A protein surface that mixes acidic and basic side chains poses an awkward chemical problem. Charged groups are comfortable in water, so a binder that covers them has to repay the lost solvation, through polar partners or through packing against their hydrocarbon stems. The site here is such a surface, made of helices and adjoining loops on an FCP1 homology domain-containing protein from Chloroflexota, and the binder is a nanobody.

Target sequence: MTTVKKARKYKPLLSLDFDGVLHWYRNGWKGARYIDDEPVPGAVEFVREASQYFRIVVYSSRSSQPGGIEAMQAWMEKYGFPEVKFANDKPKAFLTIDDRAIQFNGTWFDPQELLKFKPWNKPADEED

Starting nanobody: EVQLVESGGGLVQAGGSLRLSCVASGITIGTNTLAWYRQPPGNERDWVATITKKRPYYADSVKGRFTVSRDNAKNTLYLQMNSLEPEDTATYYCWDSPNTIWGQGTLVTVSS

This is the structural model for those sequences.
């Protein structure tokens, strides 16, 4: 099977957000160093499997704040994630997974409709 | 085939102690990241403690009362549980990170 051998020769970069992607983030923001929720179900397994096909980097708003990367590293270690790299700047990724993003398809949006955006992991009644 | 088998659960009075064991077969646990989780009756599985090659980690609710350790000669992960509280009542599971394998669980009941 030549497909598996070809995948092993080339690993594109996958950029993962932290809060709302790896970290369930049900309790909201309490500072870059305080991470008080568990992983989104399946996150550890996903990162382990994805590492066979991608180089994995975590890019988060926590990354640029004092202690943020260290806190995320410790949190990922205690939940048994494989080791990953953290980016301070937006990585040149092949693909990004982020709970507050839209895949652009060449057609612009009504900005007023964008104000209605709700991330997957928050109840509708927690936002205006 | 990798297996993890927990034991040492039982009924204990509040304030008491138990030591749980998790024996691995089919792999050598070595420096694997290993963890204890618990599932209280009618609730979801909660993280309790992790031991890595570097250090242990504990949930805030168990810090100072529980100790995770390993004995590589016996291929066994331990959880020493002291000062048990009724809220510690749960089925306790061990988990092996590299193989993503769970044990079958051992029931701990803490009576008040």
């Amino acid at each position: 099977m030549t497909t598996v051998k070809k995948a092993r020769k080339y690993k594109p970069l996958l950029s993962l957000d932290f809060d709302g992607v790896l970290h369930w983030y049900r309790n909201g923001w309490k500072g870059a160093r305080y991470i008080d929720d568990e992983p989104v179900p399946g996150a550890v397994e996903f990162v382990r499997e994805a590492s066979q096909y991608f180089r994995i980097v975590v890019y988060s708003s926590r990354s640029s704040q004092p202690g943020g990367i260290e806190a995320m590293q410790a949190w990922m270690e205690k939940y048994g994630f494989p080791e990953v790299k953290f980016a301070n700047d937006k990585p040149k990724a092949f693909l990004t997974i982020d709970d507050r993003a839209i895949q652009f398809n060449g057609t612009w949006f009504d900005p007023q409709e964008l104000l209605k955006f709700k991330p997957w992991n928050k109840p509708a009644d927690e936002e205006d | 085939e990798v297996q993890l088998v927990e034991s040492g659960g039982g009924l204990v009075q509040a304030g008491g102690s138990l030591r749980l064991s998790c024996v691995a077969s089919g792999i050598t646990i070595g420096t694997n990241t290993l963890a204890w989780y618990r599932q209280p009756p009618g609730n979801e599985r909660d993280w309790v403690a992790t031991i890595t090659k570097k250090r242990p980690y504990y949930a805030d609710s168990v810090k100072g009362r529980f100790t995770v350790s390993r004995d590589n000669a016996k291929n066994t992960l331990y959880l020493q549980m002291n000062s048990l509280e009724p809220e510690d009542t749960a089925t306790y599971y061990c988990w092996d990170s590299p193989n993503t394998i769970w044990g079958q669980g051992t029931l701990v009941t803490v009576s008040s």

Every structure and outcome here is a computed prediction, untested by experiment. Residues are numbered sequentially along each chain, not by an antibody scheme.

At the start, the binder's CDR2 and framework Trp47 lie against the target helix bearing Ala74, Glu77, Lys78 and Tyr79. CDR1 meets the target's Gly80 in the following loop, and CDR3 spans from there to Glu45 and Arg48 on another helix. Mutated residues always belong to the binder, and the residues they contact belong to the target. Each trial is built on the running best and compared with it.

Trial 1 combines Thr50 to Glu, Thr52 to Phe and Ser97 to Gln. In CDR2, Thr50 packs against Lys78 and hydrogen-bonds to its backbone, while Thr52 rests on Glu77. Ser97, in CDR3, hydrogen-bonds to Arg48 and the Gly80 backbone. The variant ranks worse and has no reliable binding pose. All three replacements are larger, so crowding is plausible, but no single one can be blamed.

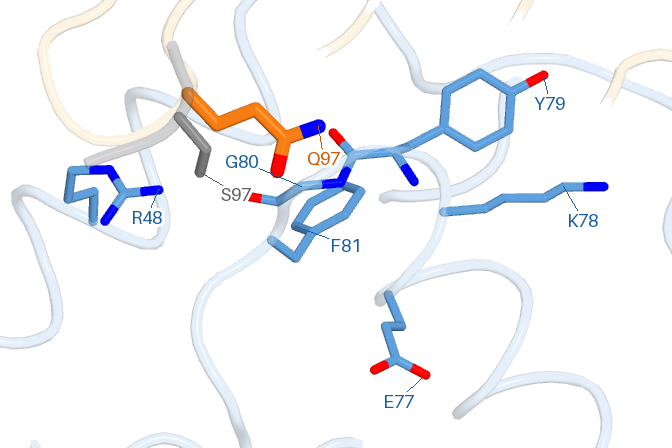
Ser97 to Gln near target Arg48 and Gly80, overlaid on the earlier pose, with the old side chain gray, the new one orange and target residues blue. Each close-up shows one of several predicted models, with close polar atoms joined by dashes; the text goes by what most predictions agree on, which may be fewer bonds.

Trial 2 makes Thr50 to Tyr, Pro98 to Asp and Thr100 to His. Thr50 holds Lys78, and in CDR3 Pro98 grazes Arg48 while Thr100 leans on Glu45. Predicted affinity falls, and the placement becomes uncertain. A tyrosine may not fit where threonine approaches the target backbone, though the other mutations could equally be responsible.

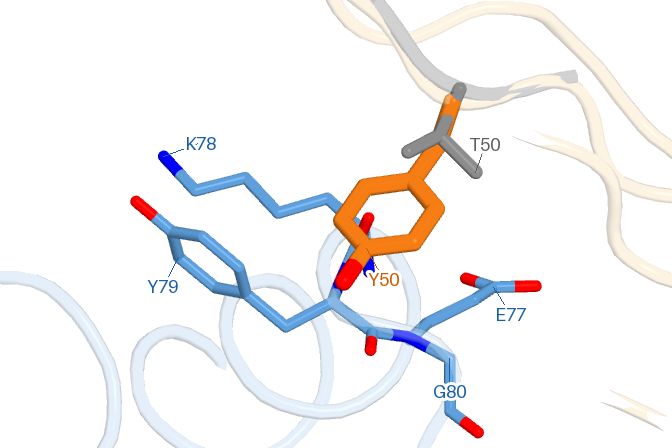
Thr50 to Tyr, overlaid on the earlier pose beside target Lys78 and Tyr79.

Trial 3 brings together Thr33 to Phe, Thr50 to Asp and Tyr57 to Leu. Thr33 of CDR1 sits against Gly80, Thr50 against Lys78, and Tyr57 of CDR2 covers Ala74, Glu77 and Lys78, with a hydrogen bond to Glu77. This is a poorer predicted binder, with no dependable pose. Added bulk, a new charge and the loss of a ring are all possible causes.

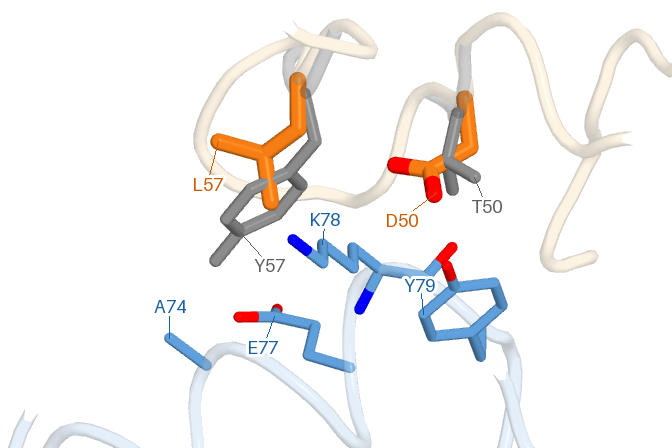
Tyr57 to Leu and Thr50 to Asp, overlaid on the earlier pose near target Ala74, Glu77 and Lys78.

Trial 4 changes only Tyr57 to Asn, at the ring that lies along the helix and bonds to Glu77. The modelled interaction gets weaker, and no clear pose emerges. Asparagine can still donate a hydrogen bond, but it probably cannot replace the broad surface that the ring lays over Ala74 and the stems of Glu77 and Lys78.

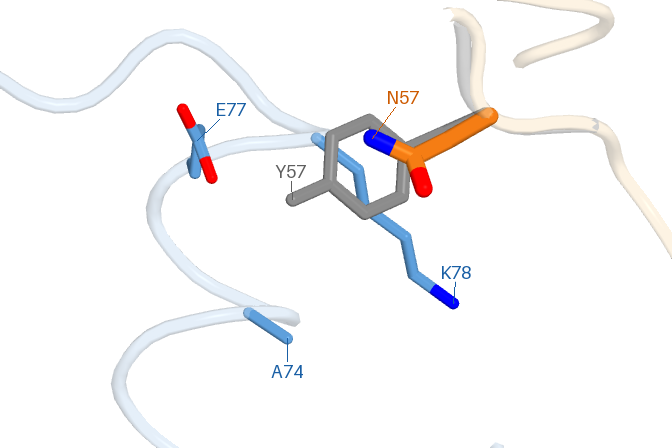
Tyr57 to Asn, overlaid on the earlier pose with target Ala74, Glu77 and Lys78.

Trial 5 is Tyr57 to Phe, removing the hydroxyl that bonds to Glu77. The design ranks better and becomes the running best. Phe57 keeps the packing on Ala74, Glu77 and Lys78, and the binder's Arg55 in CDR2 now forms a salt bridge with Glu77. The ring seems to be the useful part, and dropping the hydroxyl may free the carboxylate for a charged partner.

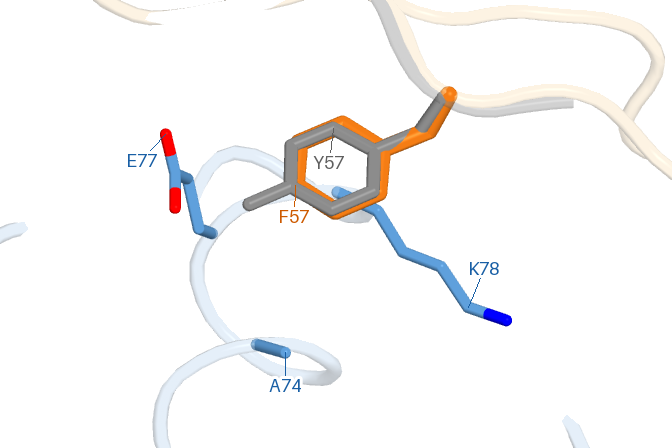
Tyr57 to Phe beside target Ala74, Glu77 and Lys78.

Trial 6 takes Pro98 to Asp alone, where the proline only brushes Arg48. Predicted affinity drops. Asp98 stays at the margin of Arg48 and forms no salt bridge, while the binder's Trp95 and Ser97 lose their packing on Gly80 and its Thr100 leaves Glu45. The aspartate appears to unsettle CDR3 without offering anything in return.

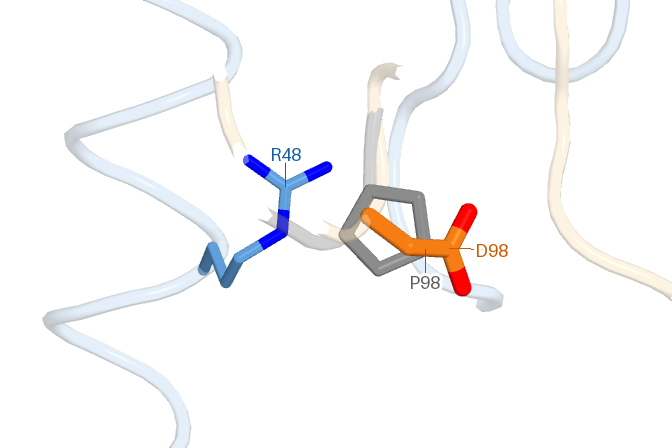
Pro98 to Asp beside target Arg48.

Trial 7 groups three CDR2 mutations: Thr52 to Ser, Lys54 to Tyr and Phe57 to Tyr. Thr52 by now hydrogen-bonds to Glu77, Lys54 makes a salt bridge with Glu83, and Phe57 lies on the helix. The variant ranks far worse and cannot be placed with confidence. Restoring the hydroxyl reverses the change in trial 5, making it a suspect, but this trial cannot separate the three.

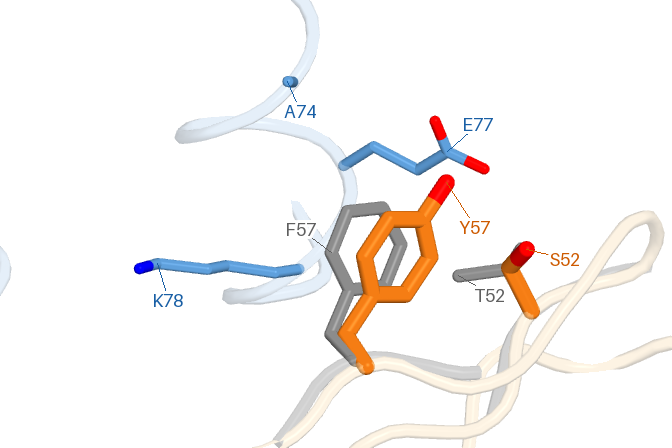
Phe57 to Tyr and Thr52 to Ser, overlaid on the earlier pose near target Ala74, Glu77 and Lys78.

Trial 8 is Ser97 to Asp. The serine bonds to Arg48 through both backbone and side chain, and it packs against Gly80 and bonds to its backbone. The modelled interaction gets much weaker, leaving no trustworthy pose. An acid near arginine looks attractive, but aspartate cannot donate a hydrogen bond as serine does, and its charge would probably sit badly against a backbone carbonyl.

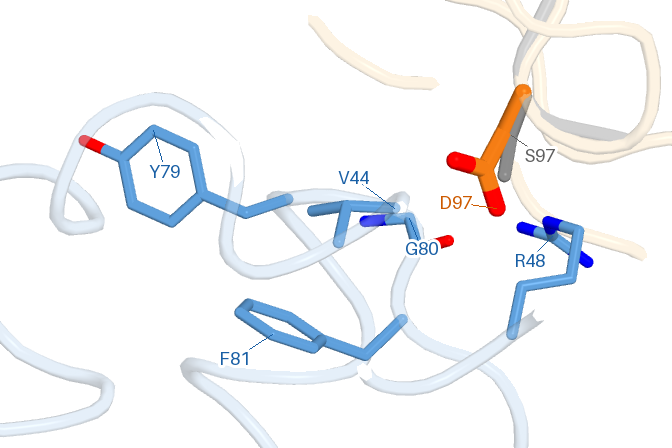
Ser97 to Asp, overlaid on the earlier pose among target Val44, Arg48 and Gly80.

Trial 9 makes Ala35 to Leu, at a CDR1 position with no consistent target contact. The result is a better predicted binder and is carried forward with Phe57. Leu35 reaches Tyr79, although the binder's Trp95 loses its packing on Gly80. The longer side chain probably fills a gap beside the target's ring, burying nonpolar surface with little cost in solvation.

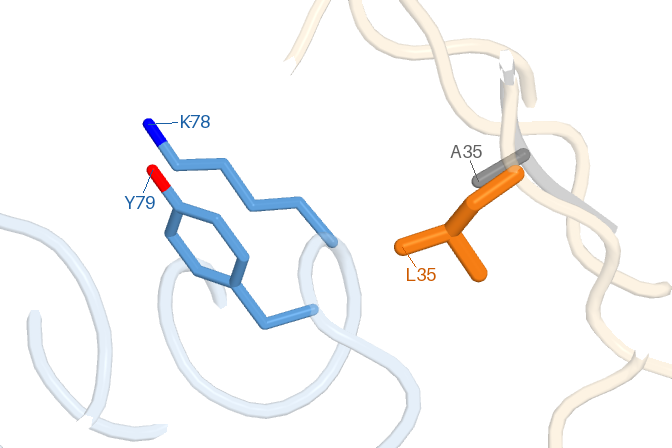
Ala35 to Leu beside target Lys78 and Tyr79.

Trial 10 is Arg55 to Lys, at the residue that packs against Glu77 and pairs with its charge. Predicted affinity falls sharply. Lys55 hardly reaches Glu77, and the salt bridge is gone. Positive charge alone seems insufficient here, perhaps because the contact depends on arginine's extra length and flat guanidinium group.

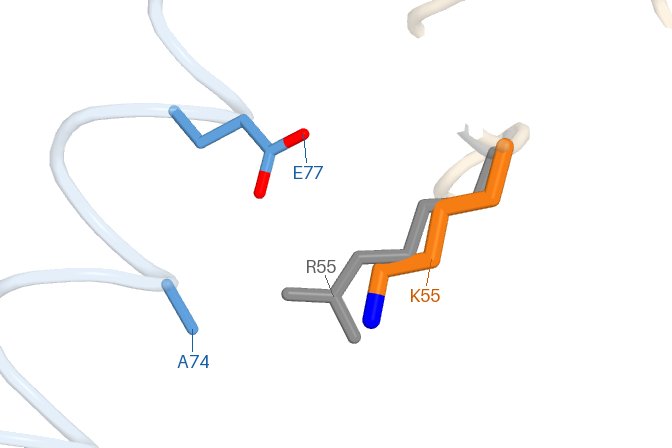
Arg55 to Lys near target Ala74 and Glu77.

Trial 11 tests Thr52 to Ser by itself, where threonine touches and hydrogen-bonds to Glu77. The ranking is essentially unchanged, so the running best stands. Ser52 keeps both interactions, suggesting that the methyl group adds little.

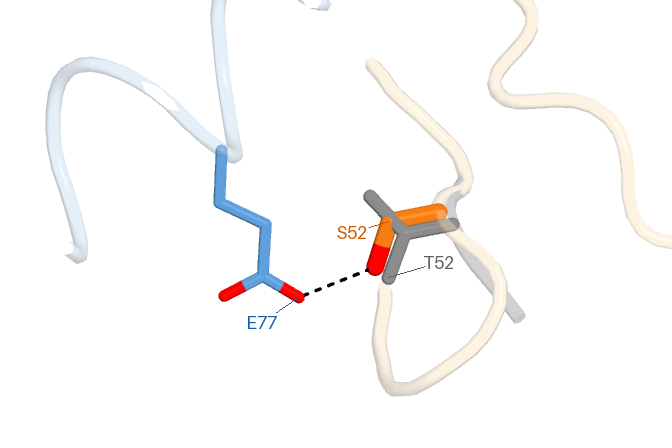
Thr52 to Ser beside target Glu77.

Trial 12 makes Lys54 to Tyr alone, replacing the partner of Glu83 in a salt bridge. Predicted affinity holds about level, and the mutation is not kept. Tyr54 hydrogen-bonds to Glu83 instead, so the charge pair appears dispensable. With trial 11, this points further toward Tyr57 as the trouble in trial 7, although that variant lacked Leu35.

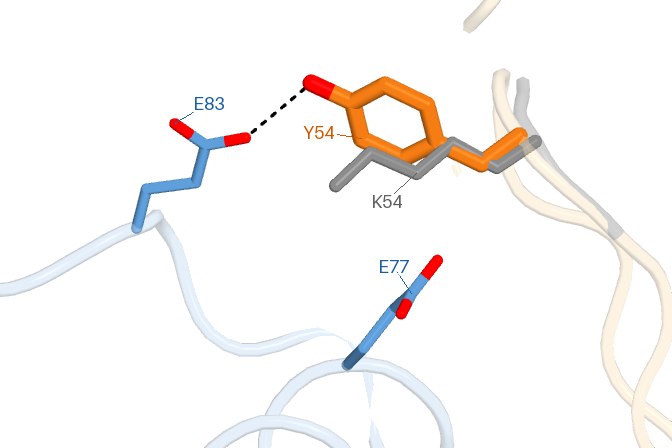
Lys54 to Tyr near target Glu77 and Glu83.

Trial 13 is Ser97 to Gly, removing the side chain that sits between Arg48 and Gly80. The design ranks worse. Gly97 retains the backbone hydrogen bond to Arg48, and the binder's Pro98 gains one, but the side-chain bond and the contacts with Gly80 disappear. Backbone bonding apparently cannot replace a small hydroxyl-bearing side chain, and glycine may also loosen the loop.

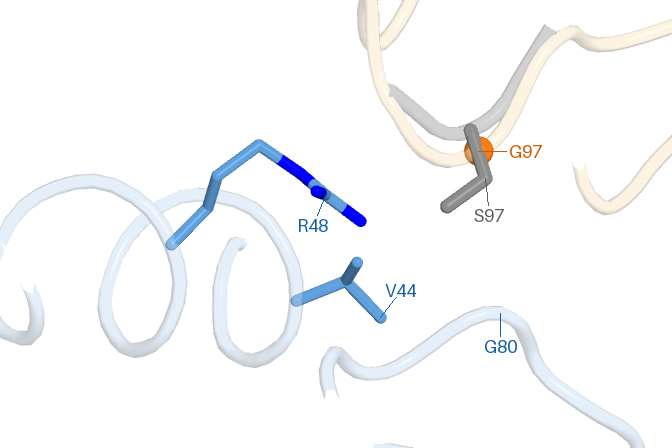
Ser97 to Gly among target Val44, Arg48 and Gly80.

Trial 14 changes Arg55 to Asn, again at the salt bridge with Glu77. This is a much poorer predicted binder. Short and neutral, Asn55 makes no lasting contact with the target. Together with the lysine result, this suggests that the position needs both reach and a group shaped to meet the carboxylate.

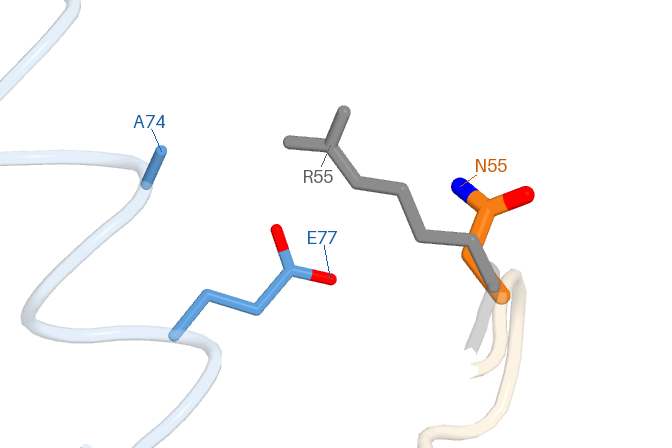
Arg55 to Asn near target Ala74 and Glu77.

Trial 15 is Thr100 to His, where threonine rests on Glu45. The modelled interaction stays about as strong, and Thr100 is retained. His100 spreads over Val44, Glu45 and Arg48, and the contacts do not explain why this wider coverage brings no gain.

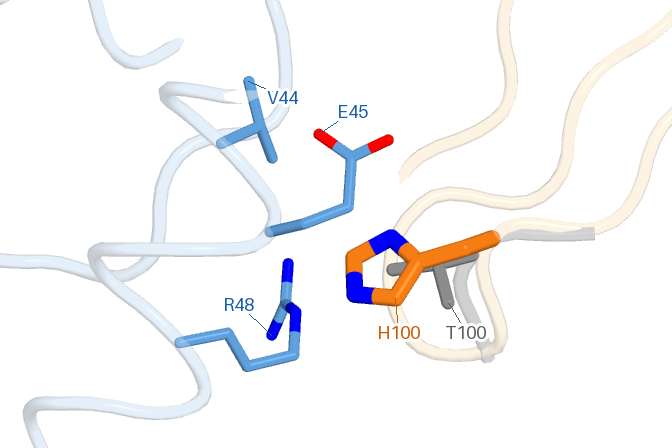
Thr100 to His beside target Val44, Glu45 and Arg48.

Trial 16 combines Thr52 to Ser, Lys54 to Tyr and Pro98 to Phe. Thr52 bonds to Glu77, Lys54 pairs with Glu83, and Pro98 skims Arg48. Predicted affinity rises, and all three enter the running best. Ser52 preserves the Glu77 contacts, Tyr54 only grazes Glu77, and Phe98 packs against Arg48, while Ser97 gives up its side-chain bond to that arginine. Aromatic rings pair well with arginine, and the other two mutations are neutral singly, so Phe98 is the likeliest contributor. It is never tested alone, however, and a joint effect remains possible.

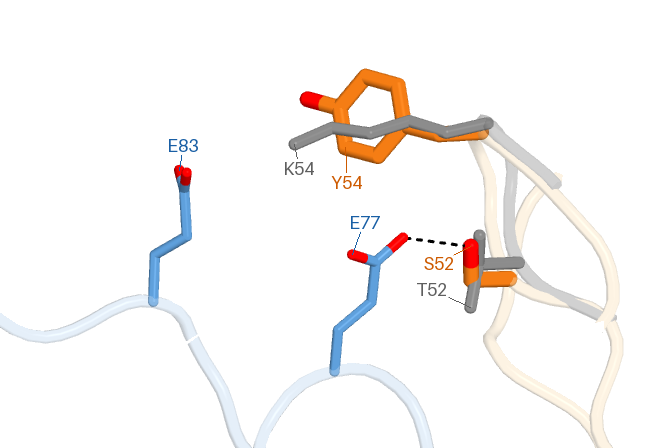
Thr52 to Ser and Lys54 to Tyr near target Glu77 and Glu83.

Trial 17 makes Thr33 to Ile, Leu35 to Asn and Phe57 to Tyr. The old residues pack on Gly80, on Tyr79, and on Glu77 and Lys78, respectively. The variant ranks far worse, with no credible pose. It makes two previously favorable nonpolar positions more polar and adds bulk by Gly80, and any of these could matter.

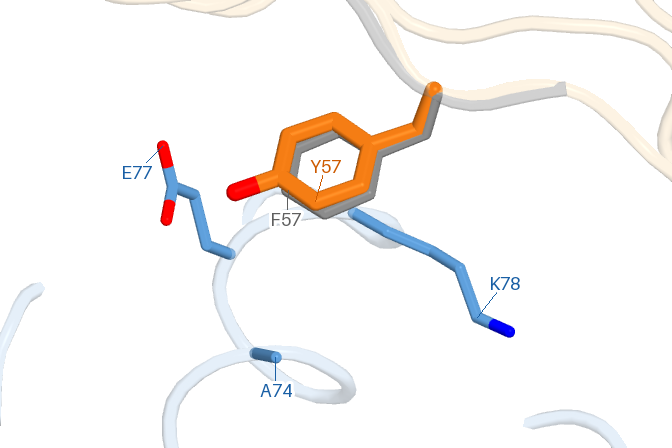
Phe57 to Tyr, overlaid on the earlier pose with target Ala74, Glu77 and Lys78.

Trial 18 joins Thr50 to Val, Tyr54 to Gln and Ser97 to Met. Thr50 and Ser97 bond to the backbones of Lys78 and Gly80, whereas Tyr54 has only a glancing contact with Glu77. The modelled interaction weakens greatly and the pose is unresolved. Neither valine nor methionine has a hydroxyl, so lost backbone bonds are a reasonable, unproven explanation.

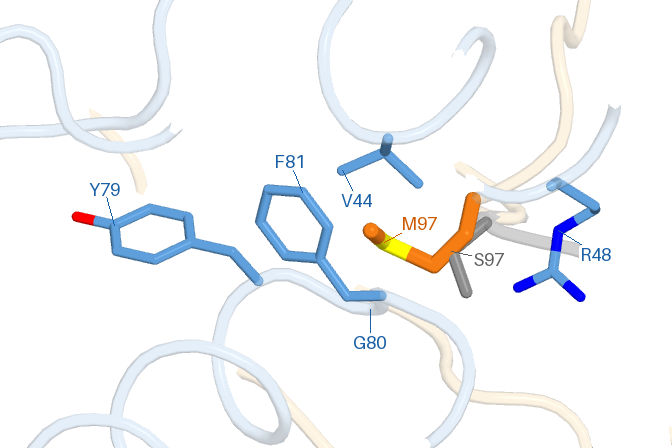
Ser97 to Met, overlaid on the earlier pose among target Arg48, Tyr79 and Gly80.

Trial 19 combines Thr33 to Ala, Ser52 to Lys and Thr100 to Tyr, at residues touching Gly80, Glu77 and Glu45, respectively. Predicted affinity falls a long way, and no convincing pose remains. Lysine might crowd Arg55 at Glu77, but the other mutations cannot be excluded as causes.

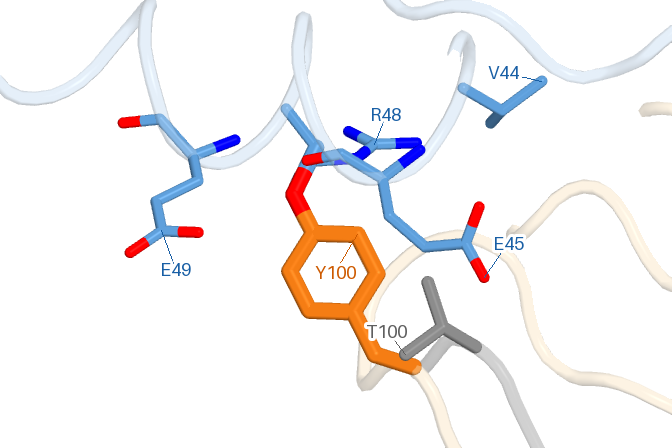
Thr100 to Tyr, overlaid on the earlier pose near target Val44, Glu45 and Arg48.

The overall best is the design from trial 16, carrying Ala35 to Leu, Thr52 to Ser, Lys54 to Tyr, Tyr57 to Phe and Pro98 to Phe. It ranks far better than the start, and its interface is predicted with confidence.

Final nanobody: EVQLVESGGGLVQAGGSLRLSCVASGITIGTNTLLWYRQPPGNERDWVATISKYRPFYADSVKGRFTVSRDNAKNTLYLQMNSLEPEDTATYYCWDSFNTIWGQGTLVTVSS

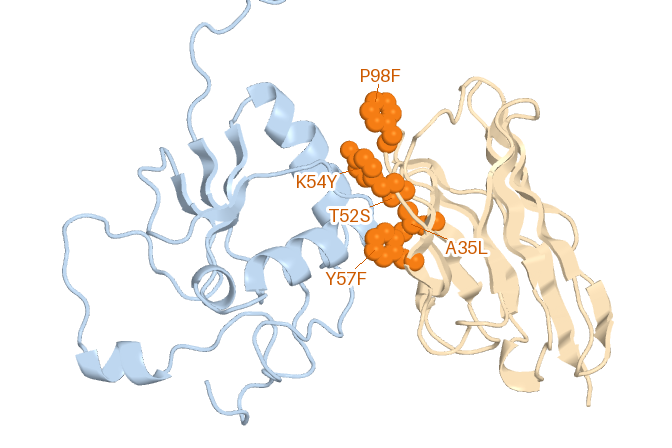
The whole final complex, with the target pale blue, the binder pale orange and side chains that differ from the start as orange spheres.

Along the target's Glu77 to Tyr79 stretch, the predictions favor a binder with nonpolar packing and precisely placed polar partners. That means phenylalanine at binder position 57 over Glu77 and Lys78, leucine at 35 against Tyr79 alongside Trp47, and arginine at 55 paired with Glu77. Small hydroxyl side chains suit the close approaches: serine or threonine at 52 for Glu77, and serine at 97 for the Gly80 backbone. Thr50 and Thr33 look worth keeping, though they are only ever changed in combination. On the other helix, binder Trp95 covers target Val44, and an aromatic ring at 98 probably suits Arg48. Positions 54 and 100 tolerate tyrosine and histidine, respectively. The predictions disfavor aspartate at 97 or 98 despite the nearby arginine, glycine at 97, lysine or asparagine at 55, and a small polar residue or an added hydroxyl at 57.